# Substitutions in a minibinder against ribosomal protein uL24

The starting design is a 93-residue minibinder that sits on large ribosomal subunit protein uL24, from the Patescibacteria group.

Target: MKLKVNDTIEVLSGRDKGKRGKVTQFFRPEGLVVVEGVNIRFKHLRARRRGEVGQRVQFAAPLQLAKVQLICPHCNKRTSVAATMVDDKRVRSCKKCSQAI

Starting binder: DREWIRNLPETDGPFVVPFRFRGRTYELRFRFERRGDVVYAKARVYENGRLILVVELRARASIREAAERAVDIIEEFLDDGPRRDVIKADFLQ

In silico complex, binder last:
């Protein structure tokens, strides 16, 4: 089972090691993930039209999927998932506490 | 180059539009949602079938104005070169 948008992850290496955040976007062919609050940067946009002011916009640069790990919302530990069947639906379960994620 | 914006209806979308910028061709995919006087816009930029940029913004504006602001952001980031980024912008002042 793969990570999903809205999963909580922990950064395993690099300058943001140990930070936790929610997944907001994948770039799956590249093996990349964007995490809320991680790799946040700013870029100034110049005014393009008369009467407008320039603005600073926030953006998040992605991380490699190999550098993050899922945090179980129930046991709050770094974990992996197993696929299980509940009511004929595939669900992810935490390998440490066995609860569905 | 932005003439298609002038013809956008005031609806949620989705809208799929070819977009040419500095000799490269992209596909822009927009959705909008009006909540009171605020428009939430999400734009996804594809090159050669690959998602390369996501813009999320909110503005006190028309859908056409929100689209203009999203394209402004897209152009600024495409000028920096190809990167995978998610951009968040507020135009609520």
């Amino acid at each position: 089972m793969k990570l999903k948008v809205n999963d909580t992850i922990e950064v395993l290496s690099g300058r943001d090691k140990g930070k936790r955040g929610k997944v907001t976007q994948f770039f799956r062919p590249e093996g990349l993930v964007v995490v809320e609050g991680v790799n946040i940067r700013f870029k100034h946009l110049r005014a393009r039209r008369r009467g407008e002011v320039g603005q600073r916009v926030q953006f998040a640069a992605p991380l490699q999927l190999a550098k993050v790990q899922l945090i179980c919302p129930h046991c709050n530990k770094r974990t992996s998932v197993a696929a299980t069947m509940v009511d004929d639906k595939r669900v992810r379960s935490c390998k440490k506490c066995s609860q569905a994620i | 180059d932005r003439e298609w914006i002038r013809n956008l209806p005031e609806t949620d979308g989705p809208f799929v539009v070819p977009f040419r910028f500095r000799g490269r061709t992209y596909e822009l995919r927009f959705r909008f949602e009006r909540r009171g006087d605020v428009v939430y816009a999400k734009a996804r930029v594809y090159e050669n079938g690959r998602l390369i940029l996501v813009v999320e913004l909110r503005a006190r504006a028309s859908i056409r104005e929100a689209a203009e602001r999203a394209v402004d952001i897209i152009e600024e980031f495409l000028d920096d070169g190809p990167r995978r980024d998610v951009i968040k912008a507020d135009f609520l002042q």

The binder's fifth strand pairs with the target's backbone at Gln58 and Ala60. Its second helix offers acidic side chains to target Arg48 and Arg49, while binder Phe77 and Ile87 rest on target Val57 and Phe59. All structures and effects here come from computer prediction, with nothing measured in the lab.

## Step 1: L51Q/D80S

L51Q/D80S is predicted to be strongly deleterious. In the starting binder, Leu51 in strand 4 lies against target Phe27, and loop residue Asp80 forms a salt bridge with target Lys43. The variant cannot be placed reliably, and either the lost hydrophobic contact or the lost charge could be responsible.

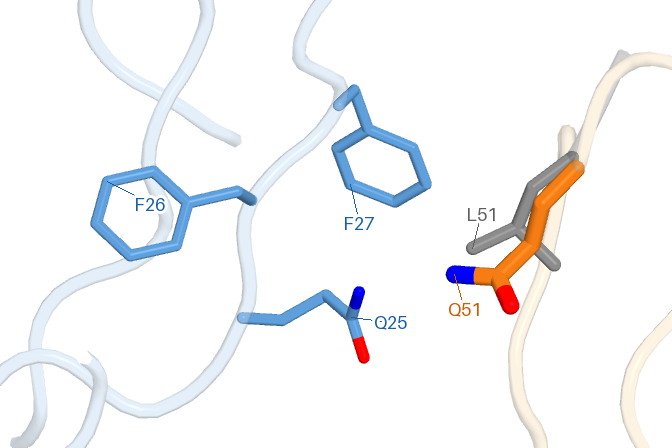
L51Q overlaid on the earlier pose near target Gln25, Phe26 and Phe27, with the old side chain gray, the new one orange and target residues blue. Throughout, dashed lines are the polar contacts of just the one model drawn; the text follows the consensus of the predictions, so the two can differ.

## Step 2: F91V

F91V makes predicted binding much weaker. Binder Phe91, in strand 5, rests on target Gln55, and with valine no dependable binding mode emerges. A small branched side chain probably cannot replace the ring's broad surface.

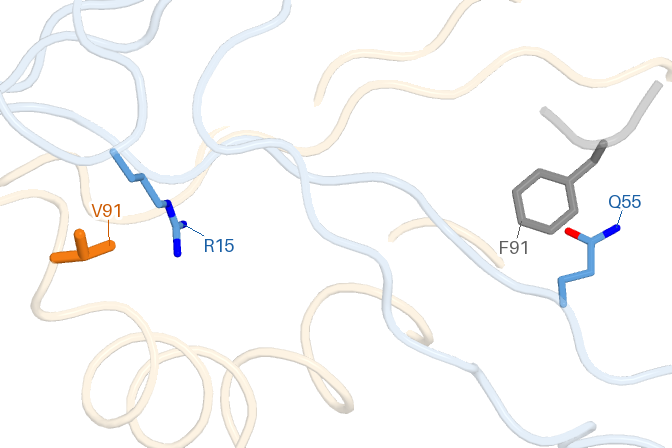
F91V overlaid on the earlier pose, with target Arg15 and Gln55.

## Step 3: R50Y/D90Y

R50Y/D90Y is computed to be unfavorable. The original strand residues only graze the target, Arg50 at its Glu30 and Asp90 at its Gln55. In the variant, Tyr50 hydrogen bonds to target Asn6 and Tyr90 to target Gln64, each with added packing. These contacts belong to a different pose, so they do not add to the original interface.

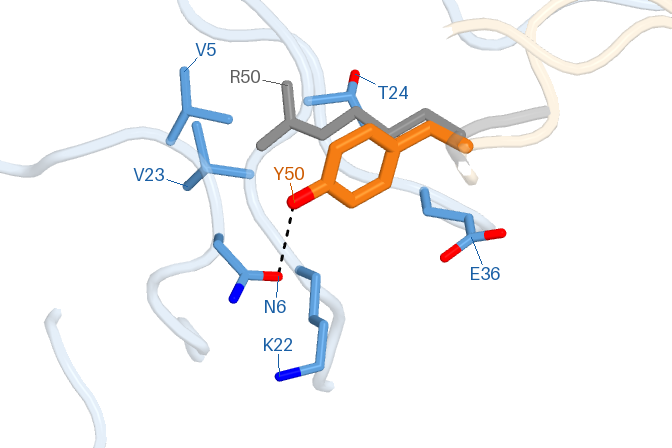
R50Y with the old binder overlaid on the new pose, near target Val5, Asn6, Lys22 and Thr24.

## Step 4: K88Y

K88Y is predicted to stabilize the complex and is carried forward. Binder Lys88, in strand 5, contributes a backbone hydrogen bond to target Gln58. Tyrosine keeps that bond, lays its ring against the same glutamine and hydrogen bonds to target Thr24. The likely benefit is a side chain that reinforces the existing strand pairing.

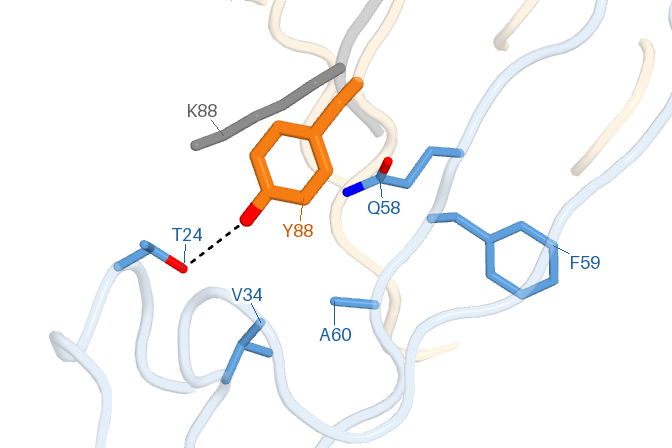
K88Y beside target Thr24, Val34 and Gln58.

## Step 5: E76D/D85H

E76D/D85H is computed to be favorable, giving a new best design so far. In helix 2, Asp76 keeps the glutamate's contact with target Leu45 and salt bridge to target Arg48. In strand 5, Asp85 touches only target Phe59, whereas histidine also covers target Ala60, Ala61 and Pro62. That nonpolar patch plausibly prefers an uncharged partner, although this step alone cannot divide the credit.

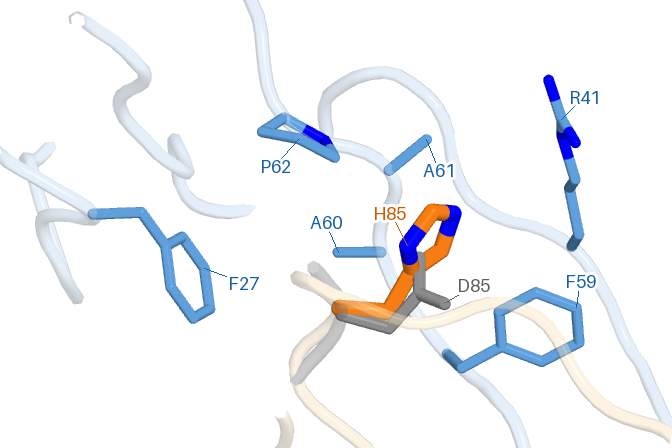
D85H against target Phe59, Ala60, Ala61 and Pro62.

## Step 6: A89D

A89D is predicted to destabilize the complex severely. Binder Ala89, in strand 5, lightly touches target Val57, and the aspartate variant has no reliable placement. A charge beside that valine may be costly, and aspartate is also a poor strand former.

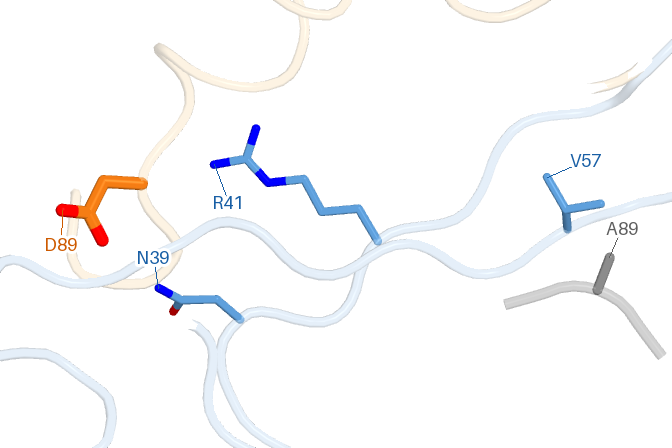
A89D overlaid on the earlier pose, near target Asn39, Arg41 and Val57.

## Step 7: D76E

D76E is predicted to be neutral, so Asp76 stays. Both acids lie against target Leu45 and pair with target Arg48. Since this reversal makes little difference, the gain in step 5 probably comes from the binder's His85.

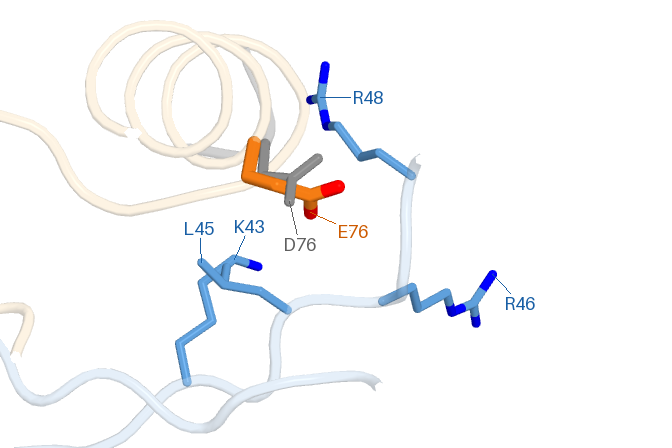
D76E near target Leu45, Arg46 and Arg48.

## Step 8: R84Y/H85V

With R84Y/H85V, predicted binding is stronger, and both substitutions are kept. In the binder loop, Tyr84 gives up the arginine's salt bridge to target Glu30 but still touches that residue and target Phe27, and adds target Leu32. Val85 keeps the histidine's contacts with target residues 59 to 61 while losing Pro62.

A more hydrophobic fit and valine's preference for strands may both help. Binder Asp76 also gains a hydrogen bond to the backbone of target Arg46. Neither substitution is tested alone.

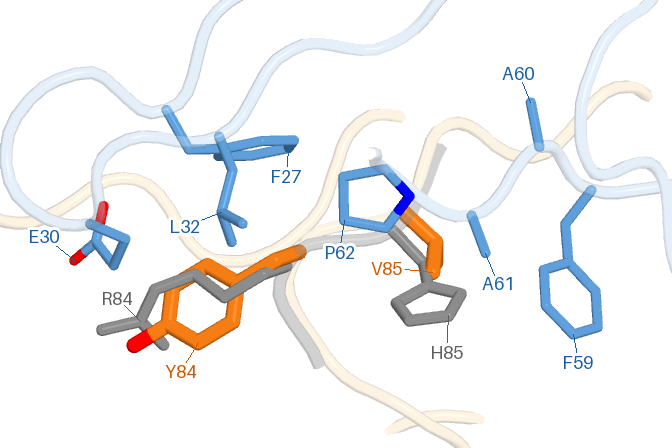
R84Y/H85V with target Phe27, Glu30, Leu32 and Phe59 to Pro62.

## Step 9: E75R/F77Y

E75R/F77Y is computed to be highly unfavorable. Both positions are in helix 2. Arg75 loses the glutamate's salt bridge to target Arg48 and brings positive charge toward a basic loop. Tyr77 still touches target Lys43 but loses the phenylalanine's hold on target Val57 and Phe59, perhaps because its hydroxyl fits poorly there. Either change could do the damage.

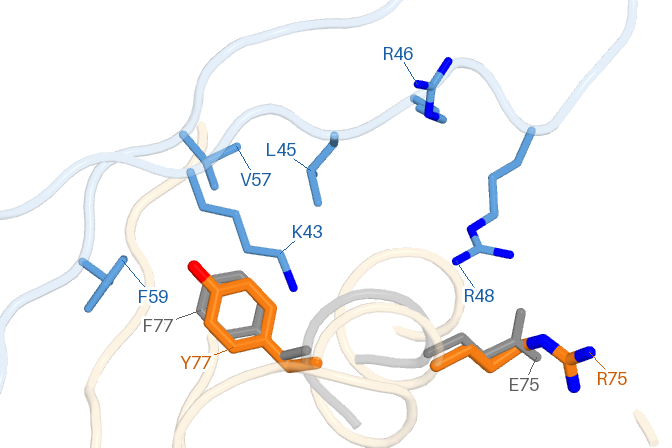
E75R/F77Y near target Lys43, Arg48, Val57 and Phe59.

## Step 10: R2Q/I87K

Predicted binding is far weaker with R2Q/I87K. The binder shifts to another pose, where neither new residue holds a lasting contact. Replacing loop residue Arg2 removes a like charge near target Arg48, which seems harmless. The likelier culprit is lysine in strand 5, where Ile87 covered hydrophobic target Val57 and Phe59.

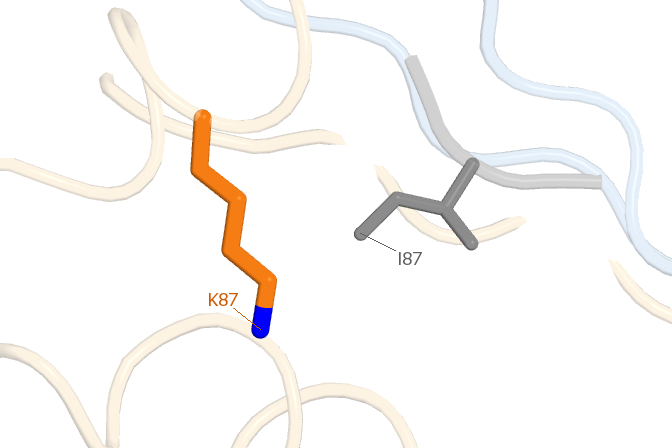
I87K with the old binder overlaid on the new pose, where no target residue is close enough to draw.

## Step 11: D80W/V85I

D80W/V85I is predicted to be deleterious. Ile85 touches the same target residues as valine. Trp80 trades the salt bridge to target Lys43 for packing against that lysine and target Phe59, while binder Asp76 and Asp79 lose contacts with target Arg46. Bulk seems a poor replacement for these polar links, though the isoleucine may contribute too.

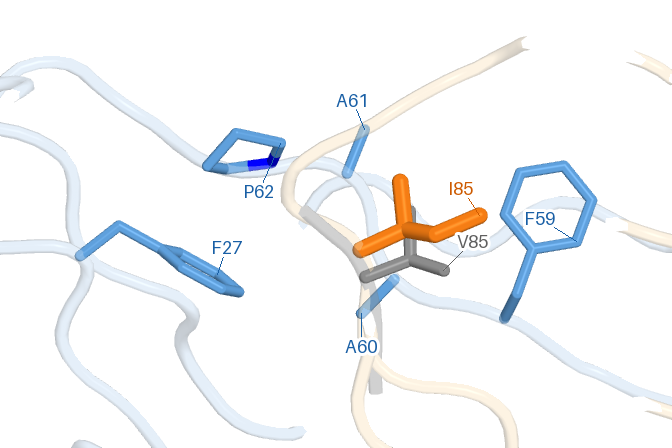
V85I beside target Phe59, Ala60 and Ala61.

## Step 12: R50K/R69Q

R50K/R69Q leaves predicted binding about the same and is not adopted. Binder Lys50 preserves the salt bridge that Arg50 now makes with target Glu30. In helix 2, Gln69 loses both a salt bridge to target Glu52 and a like-charge encounter with target Arg49, effects that may offset each other.

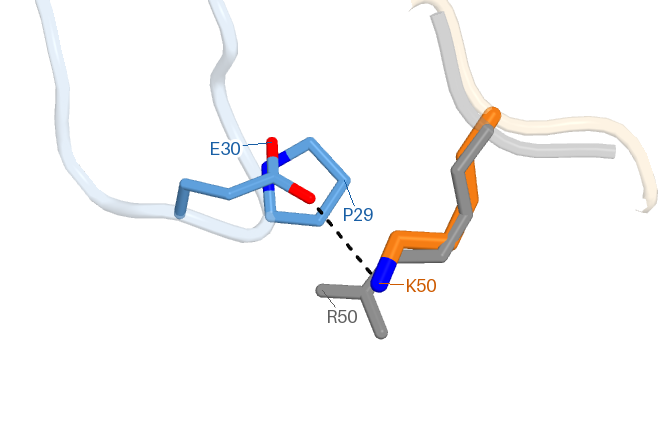
R50K near target Pro29 and Glu30.

## Step 13: K42F/Y84D

K42F/Y84D is predicted to destabilize the complex. Binder position 42, in strand 3, has no persistent target contact with either side chain. Asp84 still touches target Phe27 and Leu32, but replaces a ring with a negative charge beside target Glu30. That repulsion is the more apparent explanation, though an indirect effect of Phe42 remains possible.

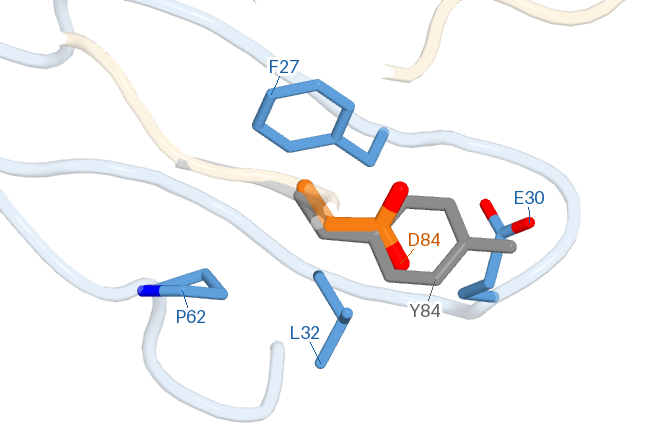
Y84D among target Phe27, Glu30 and Leu32.

## Step 14: E75D/F91Y

E75D/F91Y is computed to be neutral, and the best design so far stands. Binder Asp75 keeps the salt bridge to target Arg48 and adds one to target Arg46. Tyr91 only brushes target Leu45 and Gln55, a looser contact than phenylalanine makes. Retaining an acid and an aromatic ring appears sufficient here.

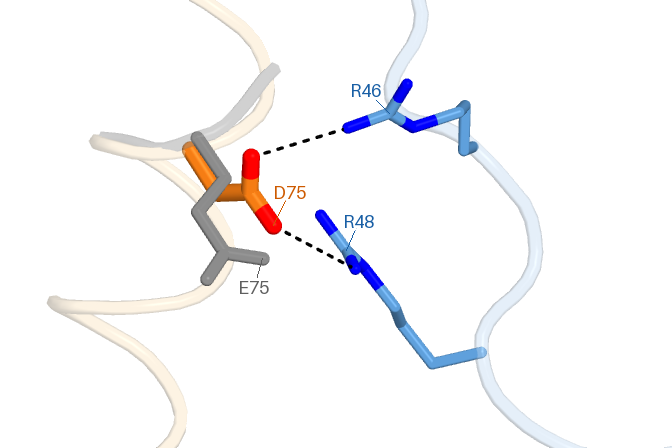
E75D with target Arg46 and Arg48.

## Step 15: L51K/F91L

L51K/F91L gives weaker predicted binding. Binder Lys51 keeps the leucine's contact with target Phe27 and adds hydrogen bonds to target Gln25 and the Phe26 backbone. Leu91, however, hardly reaches target Gln55. Losing the ring would fit the valine result, but the lysine cannot be cleared of blame.

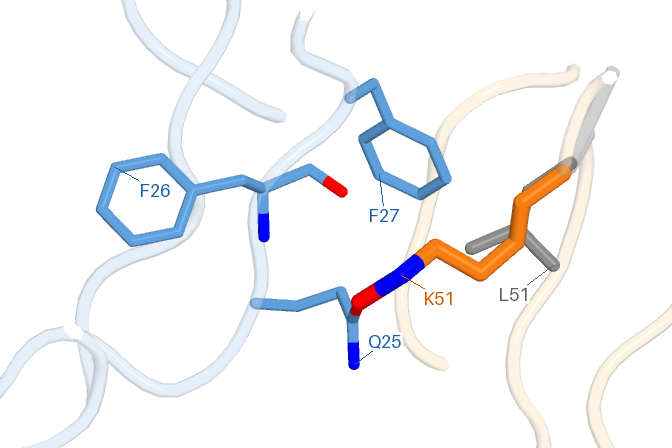
L51K beside target Gln25, Phe26 and Phe27.

## Step 16: F77H

F77H is computed to be unfavorable. Histidine hydrogen bonds to target Lys43 but loses the phenylalanine's packing on target Lys43, Val57 and Phe59. Neighboring binder Asp76 also turns from target Arg46 and Arg48 to Lys43. As with tyrosine, a more polar ring seems ill suited to this hydrophobic site.

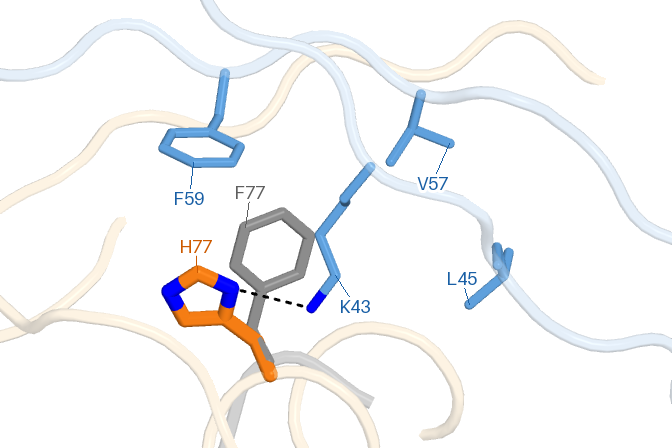
F77H near target Lys43, Leu45, Val57 and Phe59.

## Step 17: R69K

R69K is predicted to be neutral and is not kept. Binder Lys69 makes no lasting contact, dropping the arginine's attraction to target Glu52 and its proximity to target Arg49. Together with the glutamine result, this suggests the position contributes little overall.

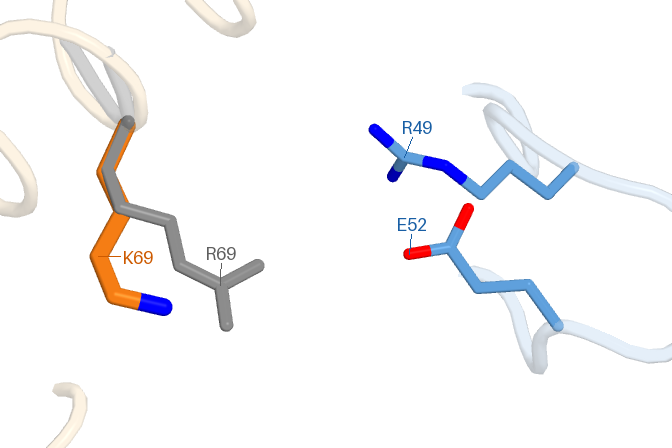
R69K near target Arg49 and Glu52.

## What this target wants from a binder

The best design overall comes from step 8 and carries E76D/R84Y/D85V/K88Y. Its interface is confidently modelled, and its predicted binding is much stronger than at the start.

Final binder: DREWIRNLPETDGPFVVPFRFRGRTYELRFRFERRGDVVYAKARVYENGRLILVVELRARASIREAAERAVDIIEDFLDDGPRYVVIYADFLQ

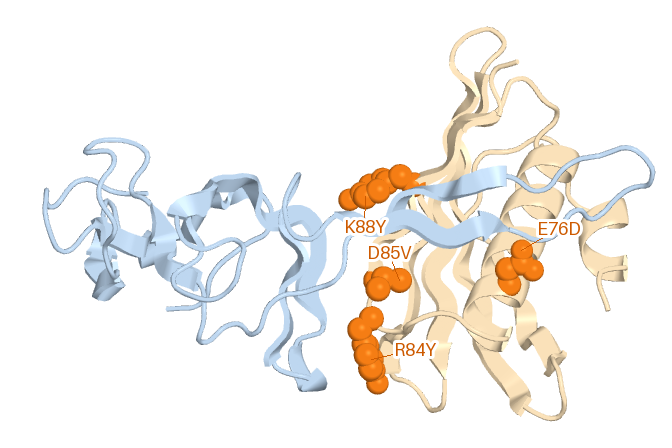
The final complex, with the target pale blue, the binder pale orange and side chains that differ from the start as orange spheres.

The predictions favor a binder strand paired with target Gln58 and Ala60, supported by nonpolar packing. Binder Phe77 and Ile87 cover target Val57 and Phe59, with an uncharged residue such as valine at 85 alongside. Tyrosine at 88 adds packing and a hydrogen bond, and an aromatic ring at 91 appears important. Binder Leu51 and Tyr84 cover target Phe27, though neither is tested alone.

The predictions also favor acids facing target Lys43, Arg46, Arg48 and Arg49, supplied by binder positions 72, 75, 76, 79 and 80. Either acid seems to serve at 75 and 76, and position 69 is tolerant.

They disfavor polar rings at binder position 77, aspartate at 89 and smaller aliphatic residues at 91. Paired substitutions also argue against a positive charge at 75 or 87 and an acid at 84. New contacts alone do not guarantee a predicted gain, especially when they displace existing ones or change the pose.